Q: This nanobody covers a largely helical surface of an Alistipes thioesterase, where hydrophobic side chains lie among acidic ones.

The target is: MARTLTTSIQKRFSDIDPFQHVNNVSQQMYFDVGKMEYYEKILGADALLGDLRIVTVSTSTSYLGQVRMTDPVRITTTCERIGTKSLTLFQQMLVGEEVRSESRSVMVVFDFPNQCSRPVPDEWRRRLLAE

The starting nanobody is: QVQLVESGGGLVQAGGSLRLSCGASGTIFVVFPMGWYRQASGKQRELVASILRFGTIKYADSVKGRFTISRDNAKNTVYLQMNSLKPEDTAVYYCKAEVSTGYSTLAYWGQGTQVTVSS

Predicted structure:
Amino acid sequence: MARTLTTSIQKRFSDIDPFQHVNNVSQQMYFDVGKMEYYEKILGADALLGDLRIVTVSTSTSYLGQVRMTDPVRITTTCERIGTKSLTLFQQMLVGEEVRSESRSVMVVFDFPNQCSRPVPDEWRRRLLAE
Amino acid sequence: QVQLVESGGGLVQAGGSLRLSCGASGTIFVVFPMGWYRQASGKQRELVASILRFGTIKYADSVKGRFTISRDNAKNTVYLQMNSLKPEDTAVYYCKAEVSTGYSTLAYWGQGTQVTVSS
């Protein structure tokens, strides 16, 4: 089964309304933090230093409950599907044990110098599936 | 815009140490990655060390065990501690930061600081 990573969110007042609710845009930013840690920790530095990068094609998010700026937020990230050139990340936004939002993102492996999609490298596939 | 300013270069004896610093200024930014490259006379610019947002570090094989990269987020500063310096470490050292725009990456480079290691 694919590896799951839990990311603790450090909030910044300059980017977010700190005192009422975490709006949908800010929640997407938190999900993105989770994705970045997932790539760094699961795939390693070459996924972030090399020519092949992972880019978002689409995202679908369900907002299941409110998140206050004072809530301690954790993001879980797992790879629920790996295609030839793509992968689907499933993420949950947690406050305590409660799921407040869920998100699925379809990502593609993109070759920035050549401006085209590429197959998921075998090493990345192995790391995404390892337990 | 991100501006990178290096300091700490100079002339040092073989076996000696230097500490380079790179201060980042400009708008608030997310850095992926931030690090040091060097270019010796007549050669291509090469990676020395890079540190990523969540602490993952990559070193060039030629500097592993001798150089240490670190980051002070409160000061927006990256450091390169260079120990056991050798004449072959002589180069201009450049600080680099990348900023992802979602559709491309933008690289920002410092002006460079000279490191000269004499025997």

How do they meet?

A: All structures and outcomes here are computed predictions, not measurements. With each chain numbered sequentially, the binder's CDR2 loop sets Leu52 against target Leu48 and Leu49, and Phe54 against target Val33 and Met36, while hydrogen bonding to target Glu40.

Q: Does changing binder Leu52 to Lys and Phe54 to Lys reduce binding?

A: Yes, predicted binding falls sharply. The mutant has no reliable placement on the target. Both mutations put charges where hydrophobic side chains sat, and the nearby acids apparently cannot compensate.

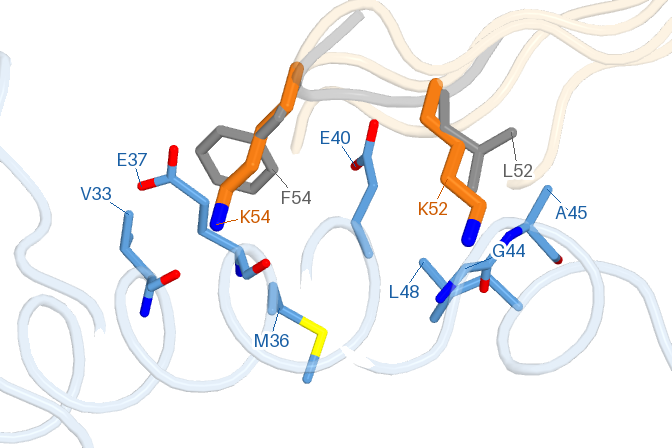
Leu52 to Lys and Phe54 to Lys are overlaid on the earlier pose, with old side chains gray, new ones orange, and target residues, including Met36, Glu40 and Leu48, blue. Only one of the repeated predictions is pictured each time, with dashes for its possible hydrogen bonds; only those that persist from model to model count as bonds in the text.

Q: Do Phe54 to Asn and Lys58 to Ala make this binder stickier?

A: No, it is predicted to be far less sticky, with no dependable pose. The mutations remove an aromatic ring and a salt bridge to target Asp46, and either loss could matter.

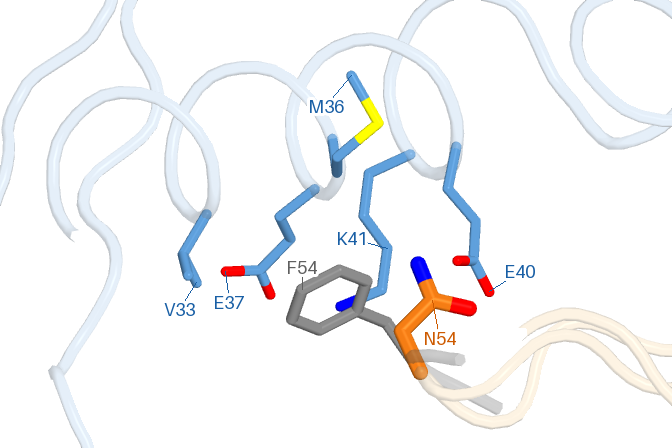
Phe54 to Asn is overlaid on the earlier pose near target Val33, Met36 and Glu40.

Q: Does Phe54 to Val alone loosen the binder's hold?

A: Yes, the modelled hold is much weaker, and the pose is uncertain. Phenylalanine spans target Val33, Met36, Glu37 and Glu40. Valine is also hydrophobic, but probably too short to cover them.

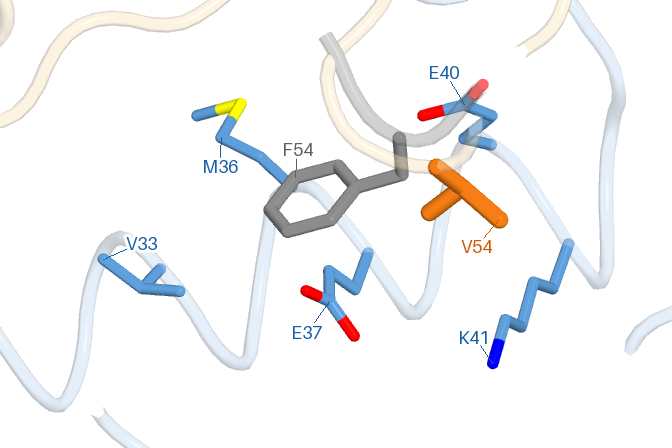
Phe54 to Val is shown with target Val33, Met36 and Glu37.

Q: Suppose the binder takes Gly55 to Ser and Tyr103 to Arg. Is that an upgrade?

A: No, a large predicted downgrade, without a settled pose. Gly55 hydrogen bonds to target Glu40 through its backbone, while Tyr103 in CDR3 has no steady contact. The CDR2 turn may need glycine's backbone freedom.

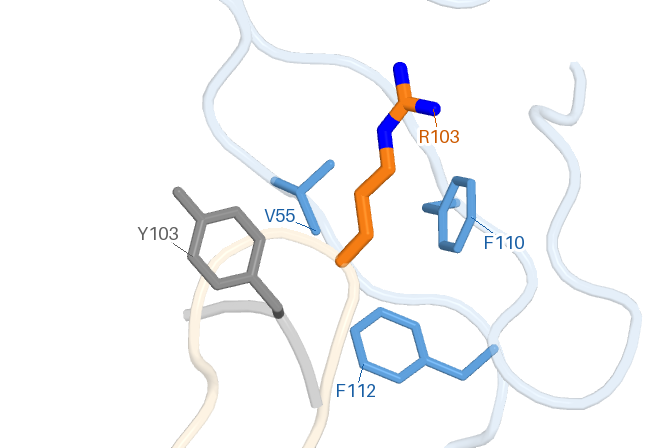
Tyr103 to Arg is shown with target Val55, Phe110 and Phe112.

Q: Are binder Ile28 to Thr and Phe54 to Trp together beneficial, detrimental or neutral?

A: Beneficial, by prediction, so this mutant becomes the working design. Tryptophan keeps phenylalanine's contacts and reaches target Lys41. In CDR1, Thr28 gains a backbone hydrogen bond to target Arg12, where isoleucine had no stable partner. Binder Phe29 and Phe32 also settle against target Met29 and Val33, respectively. Neither mutation can take sole credit.

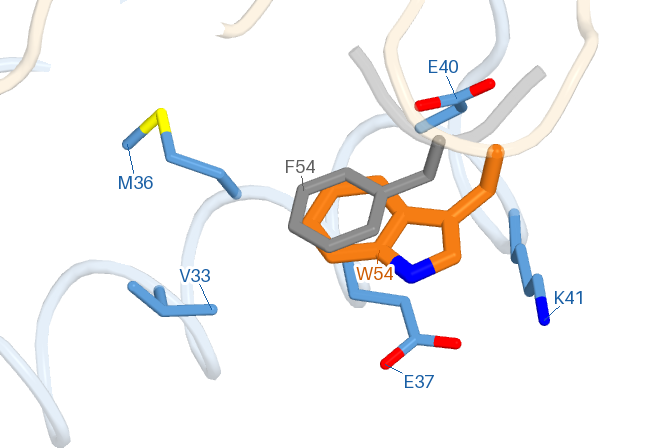
Phe54 to Trp is shown with target Val33, Met36 and Lys41.

Q: Do binder Gly55 to Lys and Thr56 to Arg reduce binding?

A: Yes, computed binding drops steeply, and no convincing pose emerges. Both original residues hydrogen bond to target Glu40, threonine through its side chain as well. Long cationic side chains probably disrupt that arrangement despite their complementary charge.

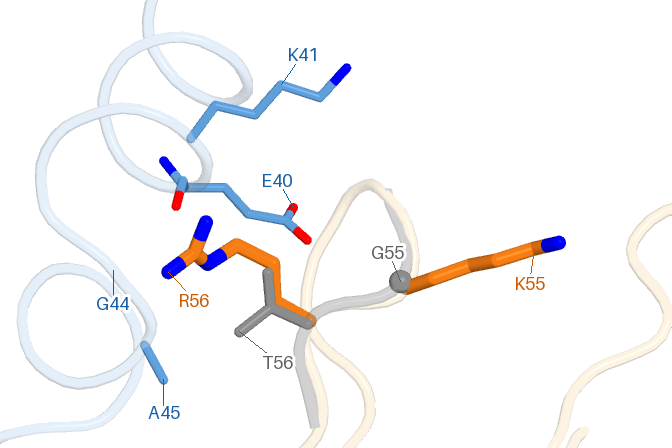
Gly55 to Lys and Thr56 to Arg are overlaid on the earlier pose near target Glu40 and Ala45.

Q: Does Trp54 to Tyr make the binder stickier?

A: No, far less sticky in the prediction. Tyrosine still touches target Glu37, Glu40 and Lys41 but loses Val33 and Met36. Phenylalanine reaches both, so the polar hydroxyl may be more to blame than ring size.

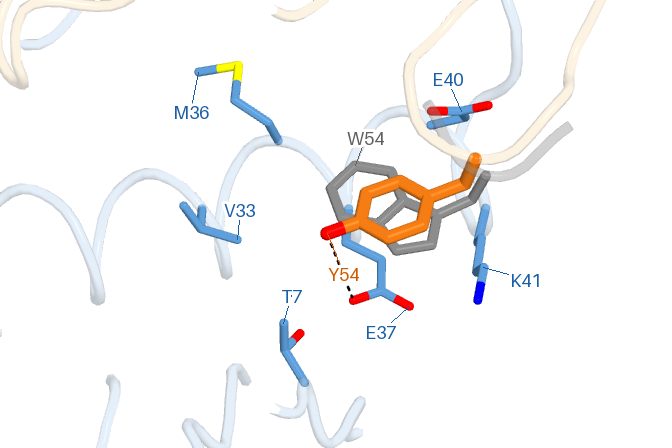
Trp54 to Tyr is shown with target Val33, Met36 and Glu40.

Q: Do Glu98 to Gln and Thr101 to Ile weaken the binder's hold?

A: Yes, the predicted hold is greatly reduced. Position 98 in CDR3 trades its salt bridge with target Arg53 for contacts with target Leu48 and Leu49, and position 101 stops grazing target Met29. The pose shifts, costing binder Thr28, Phe32 and Ser50 contacts, so the salt bridge may help orient the nanobody.

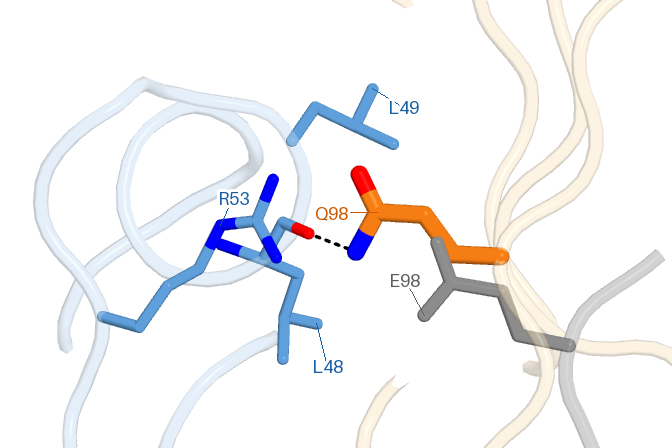
Glu98 to Gln is shown with target Leu48, Leu49 and Arg53.

Q: Would binder Trp54 to His with Gly102 to Lys be an upgrade?

A: No, a severe modelled downgrade, with no trustworthy pose. Histidine offers target Val33 and Met36 a smaller, more polar ring. Gly102 only brushes target Met29 and Asp32, and the lysine's share is unclear.

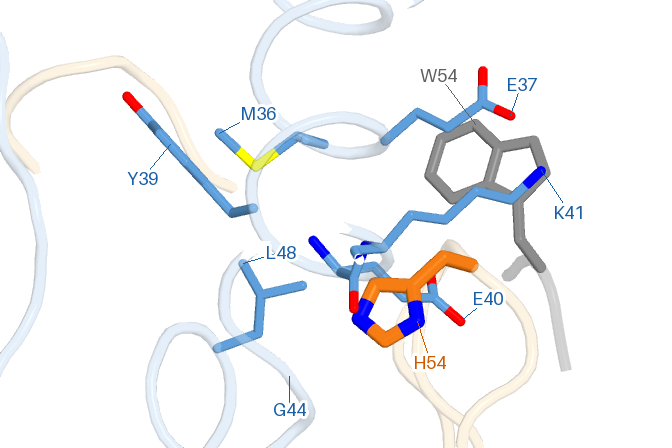
Trp54 to His is overlaid on the earlier pose near target Met36, Glu37 and Glu40.

Q: Which label fits binder Leu52 to Phe: beneficial, detrimental or neutral?

A: Beneficial for predicted binding, and it joins the working design. Both side chains touch target Glu40, Ala45, Leu48 and Leu49, but the ring may fill that space better. Binder Trp54 gains a hydrogen bond to target Glu37, while binder Pro33 leaves target Leu49.

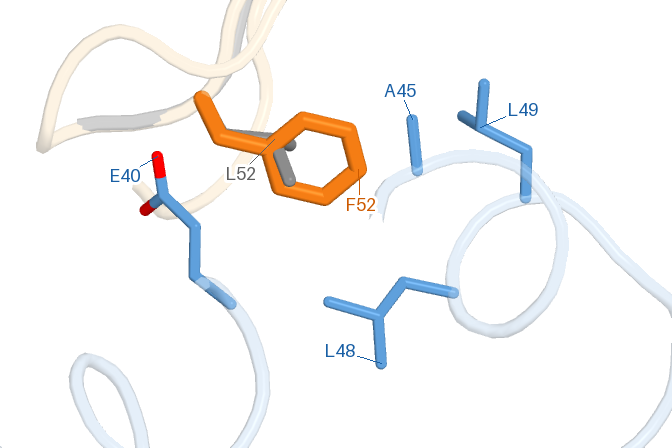
Leu52 to Phe is shown with target Ala45, Leu48 and Leu49.

Q: Do binder Tyr103 to Arg and Ser104 to Tyr reduce binding?

A: No, predicted binding increases, and the working design takes both. Tyr103 only skims the target, whereas Arg103 lies against Thr56 on a target strand and hydrogen bonds to its backbone. Tyr104 keeps serine's contact with target Phe112 and adds Val55. Binder Val30 also meets target Met36. These gains apparently outweigh binder Lys96 approaching the like-charged target Arg53.

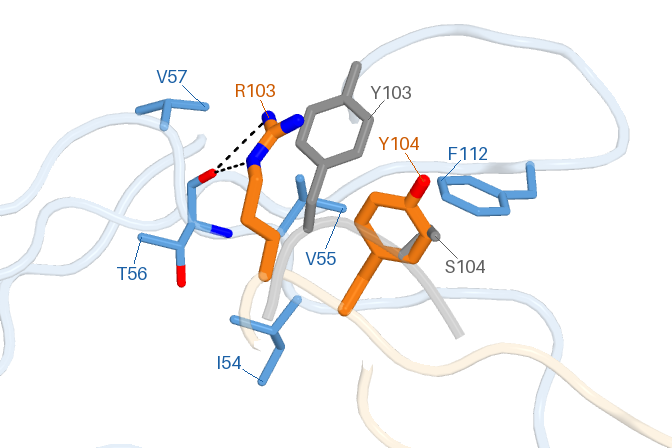
Tyr103 to Arg and Ser104 to Tyr are shown with target Val55, Thr56 and Phe112.

Q: Does Phe52 to Met make the binder stickier?

A: No, it is expected to be less sticky. Methionine keeps target Glu40, Leu48 and Leu49 but misses Ala45, and the binder's CDR1 contacts rearrange. A flexible chain may fill this site less snugly than a ring.

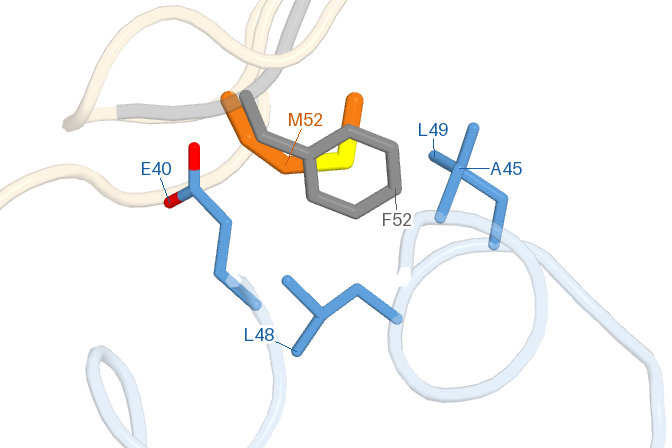
Phe52 to Met is shown with target Ala45, Leu48 and Leu49.

Q: Does binder Thr56 to Tyr reduce the hold?

A: Yes, the computed hold is far weaker. The backbone bond to target Glu40 survives, but threonine's side-chain hydrogen bond and packing there disappear. Binder Lys58 loses target Asp46 and binder Ser50 loses target Leu49, suggesting that the bulky ring displaces its neighbours.

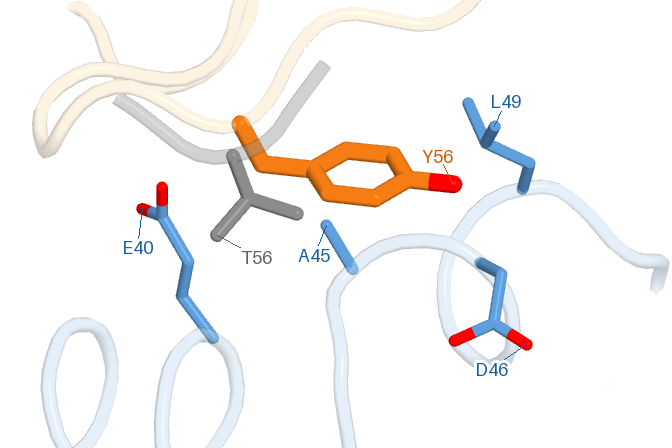
Binder Thr56 to Tyr is shown with target Glu40, Ala45 and Asp46.

Q: Suppose the binder takes Phe32 to Arg. Is that an upgrade?

A: No, a major predicted downgrade. The ring rests against target Met36, Glu40 and Leu48, while arginine finds no lasting partner, probably because the patch is largely nonpolar. Binder Arg103 also loses its backbone pairing with target Thr56, and binder Tyr104 leaves target Val55.

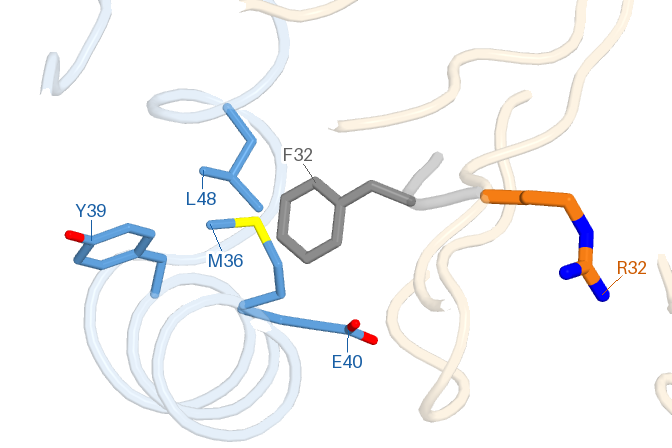
Phe32 to Arg is shown with target Met36, Glu40 and Leu48.

Q: Is binder Arg53 to Ser with Thr56 to Ala beneficial, detrimental or neutral?

A: Strongly detrimental in the prediction, with no reliable pose. Both original residues make backbone hydrogen bonds to target Glu40. Losing threonine's hydroxyl, which also bonds there, is a plausible cause, though the serine may contribute.

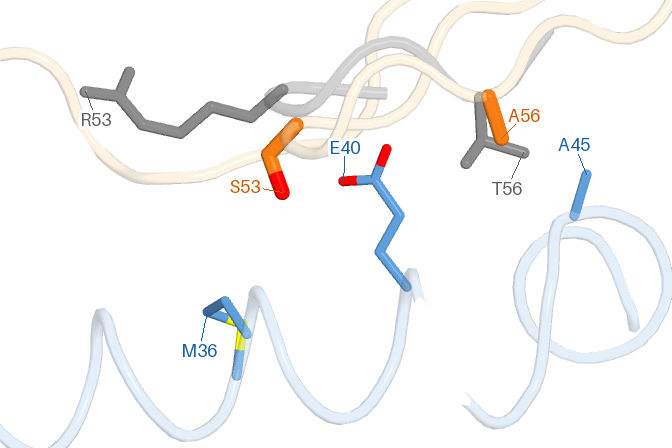
Binder Arg53 to Ser and Thr56 to Ala are overlaid on the earlier pose near target Met36, Glu40 and Ala45.

Q: Which design comes out best?

A: The one carrying Ile28 to Thr, Leu52 to Phe, Phe54 to Trp, Tyr103 to Arg and Ser104 to Tyr. It is predicted to bind far better than the start, with a confidently modelled interface.

Its sequence is: QVQLVESGGGLVQAGGSLRLSCGASGTTFVVFPMGWYRQASGKQRELVASIFRWGTIKYADSVKGRFTISRDNAKNTVYLQMNSLKPEDTAVYYCKAEVSTGRYTLAYWGQGTQVTVSS

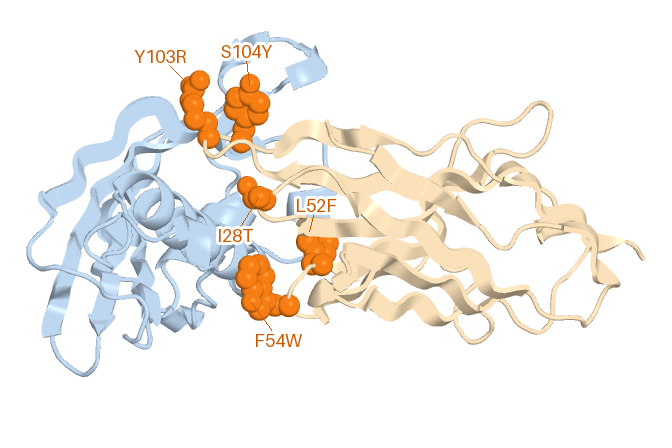
The final complex has the target pale blue, the binder pale orange and the mutated side chains as orange spheres.

Q: What does this target want from a binder?

A: The predictions favor aromatic binder residues over the helical patch: tryptophan at 54 against target Val33 and Met36, and phenylalanines at 32 and 52 around target Leu48. They favor binder Gly55 and Thr56 for hydrogen bonding to target Glu40, and binder Lys58 and Glu98 for salt bridges to target Asp46 and Arg53. Together, binder Arg103 and Tyr104 extend the interface onto the strand. The predictions disfavor small or more polar side chains at binder position 54, bulk at 56, and positive charges replacing the residues that surround target Glu40.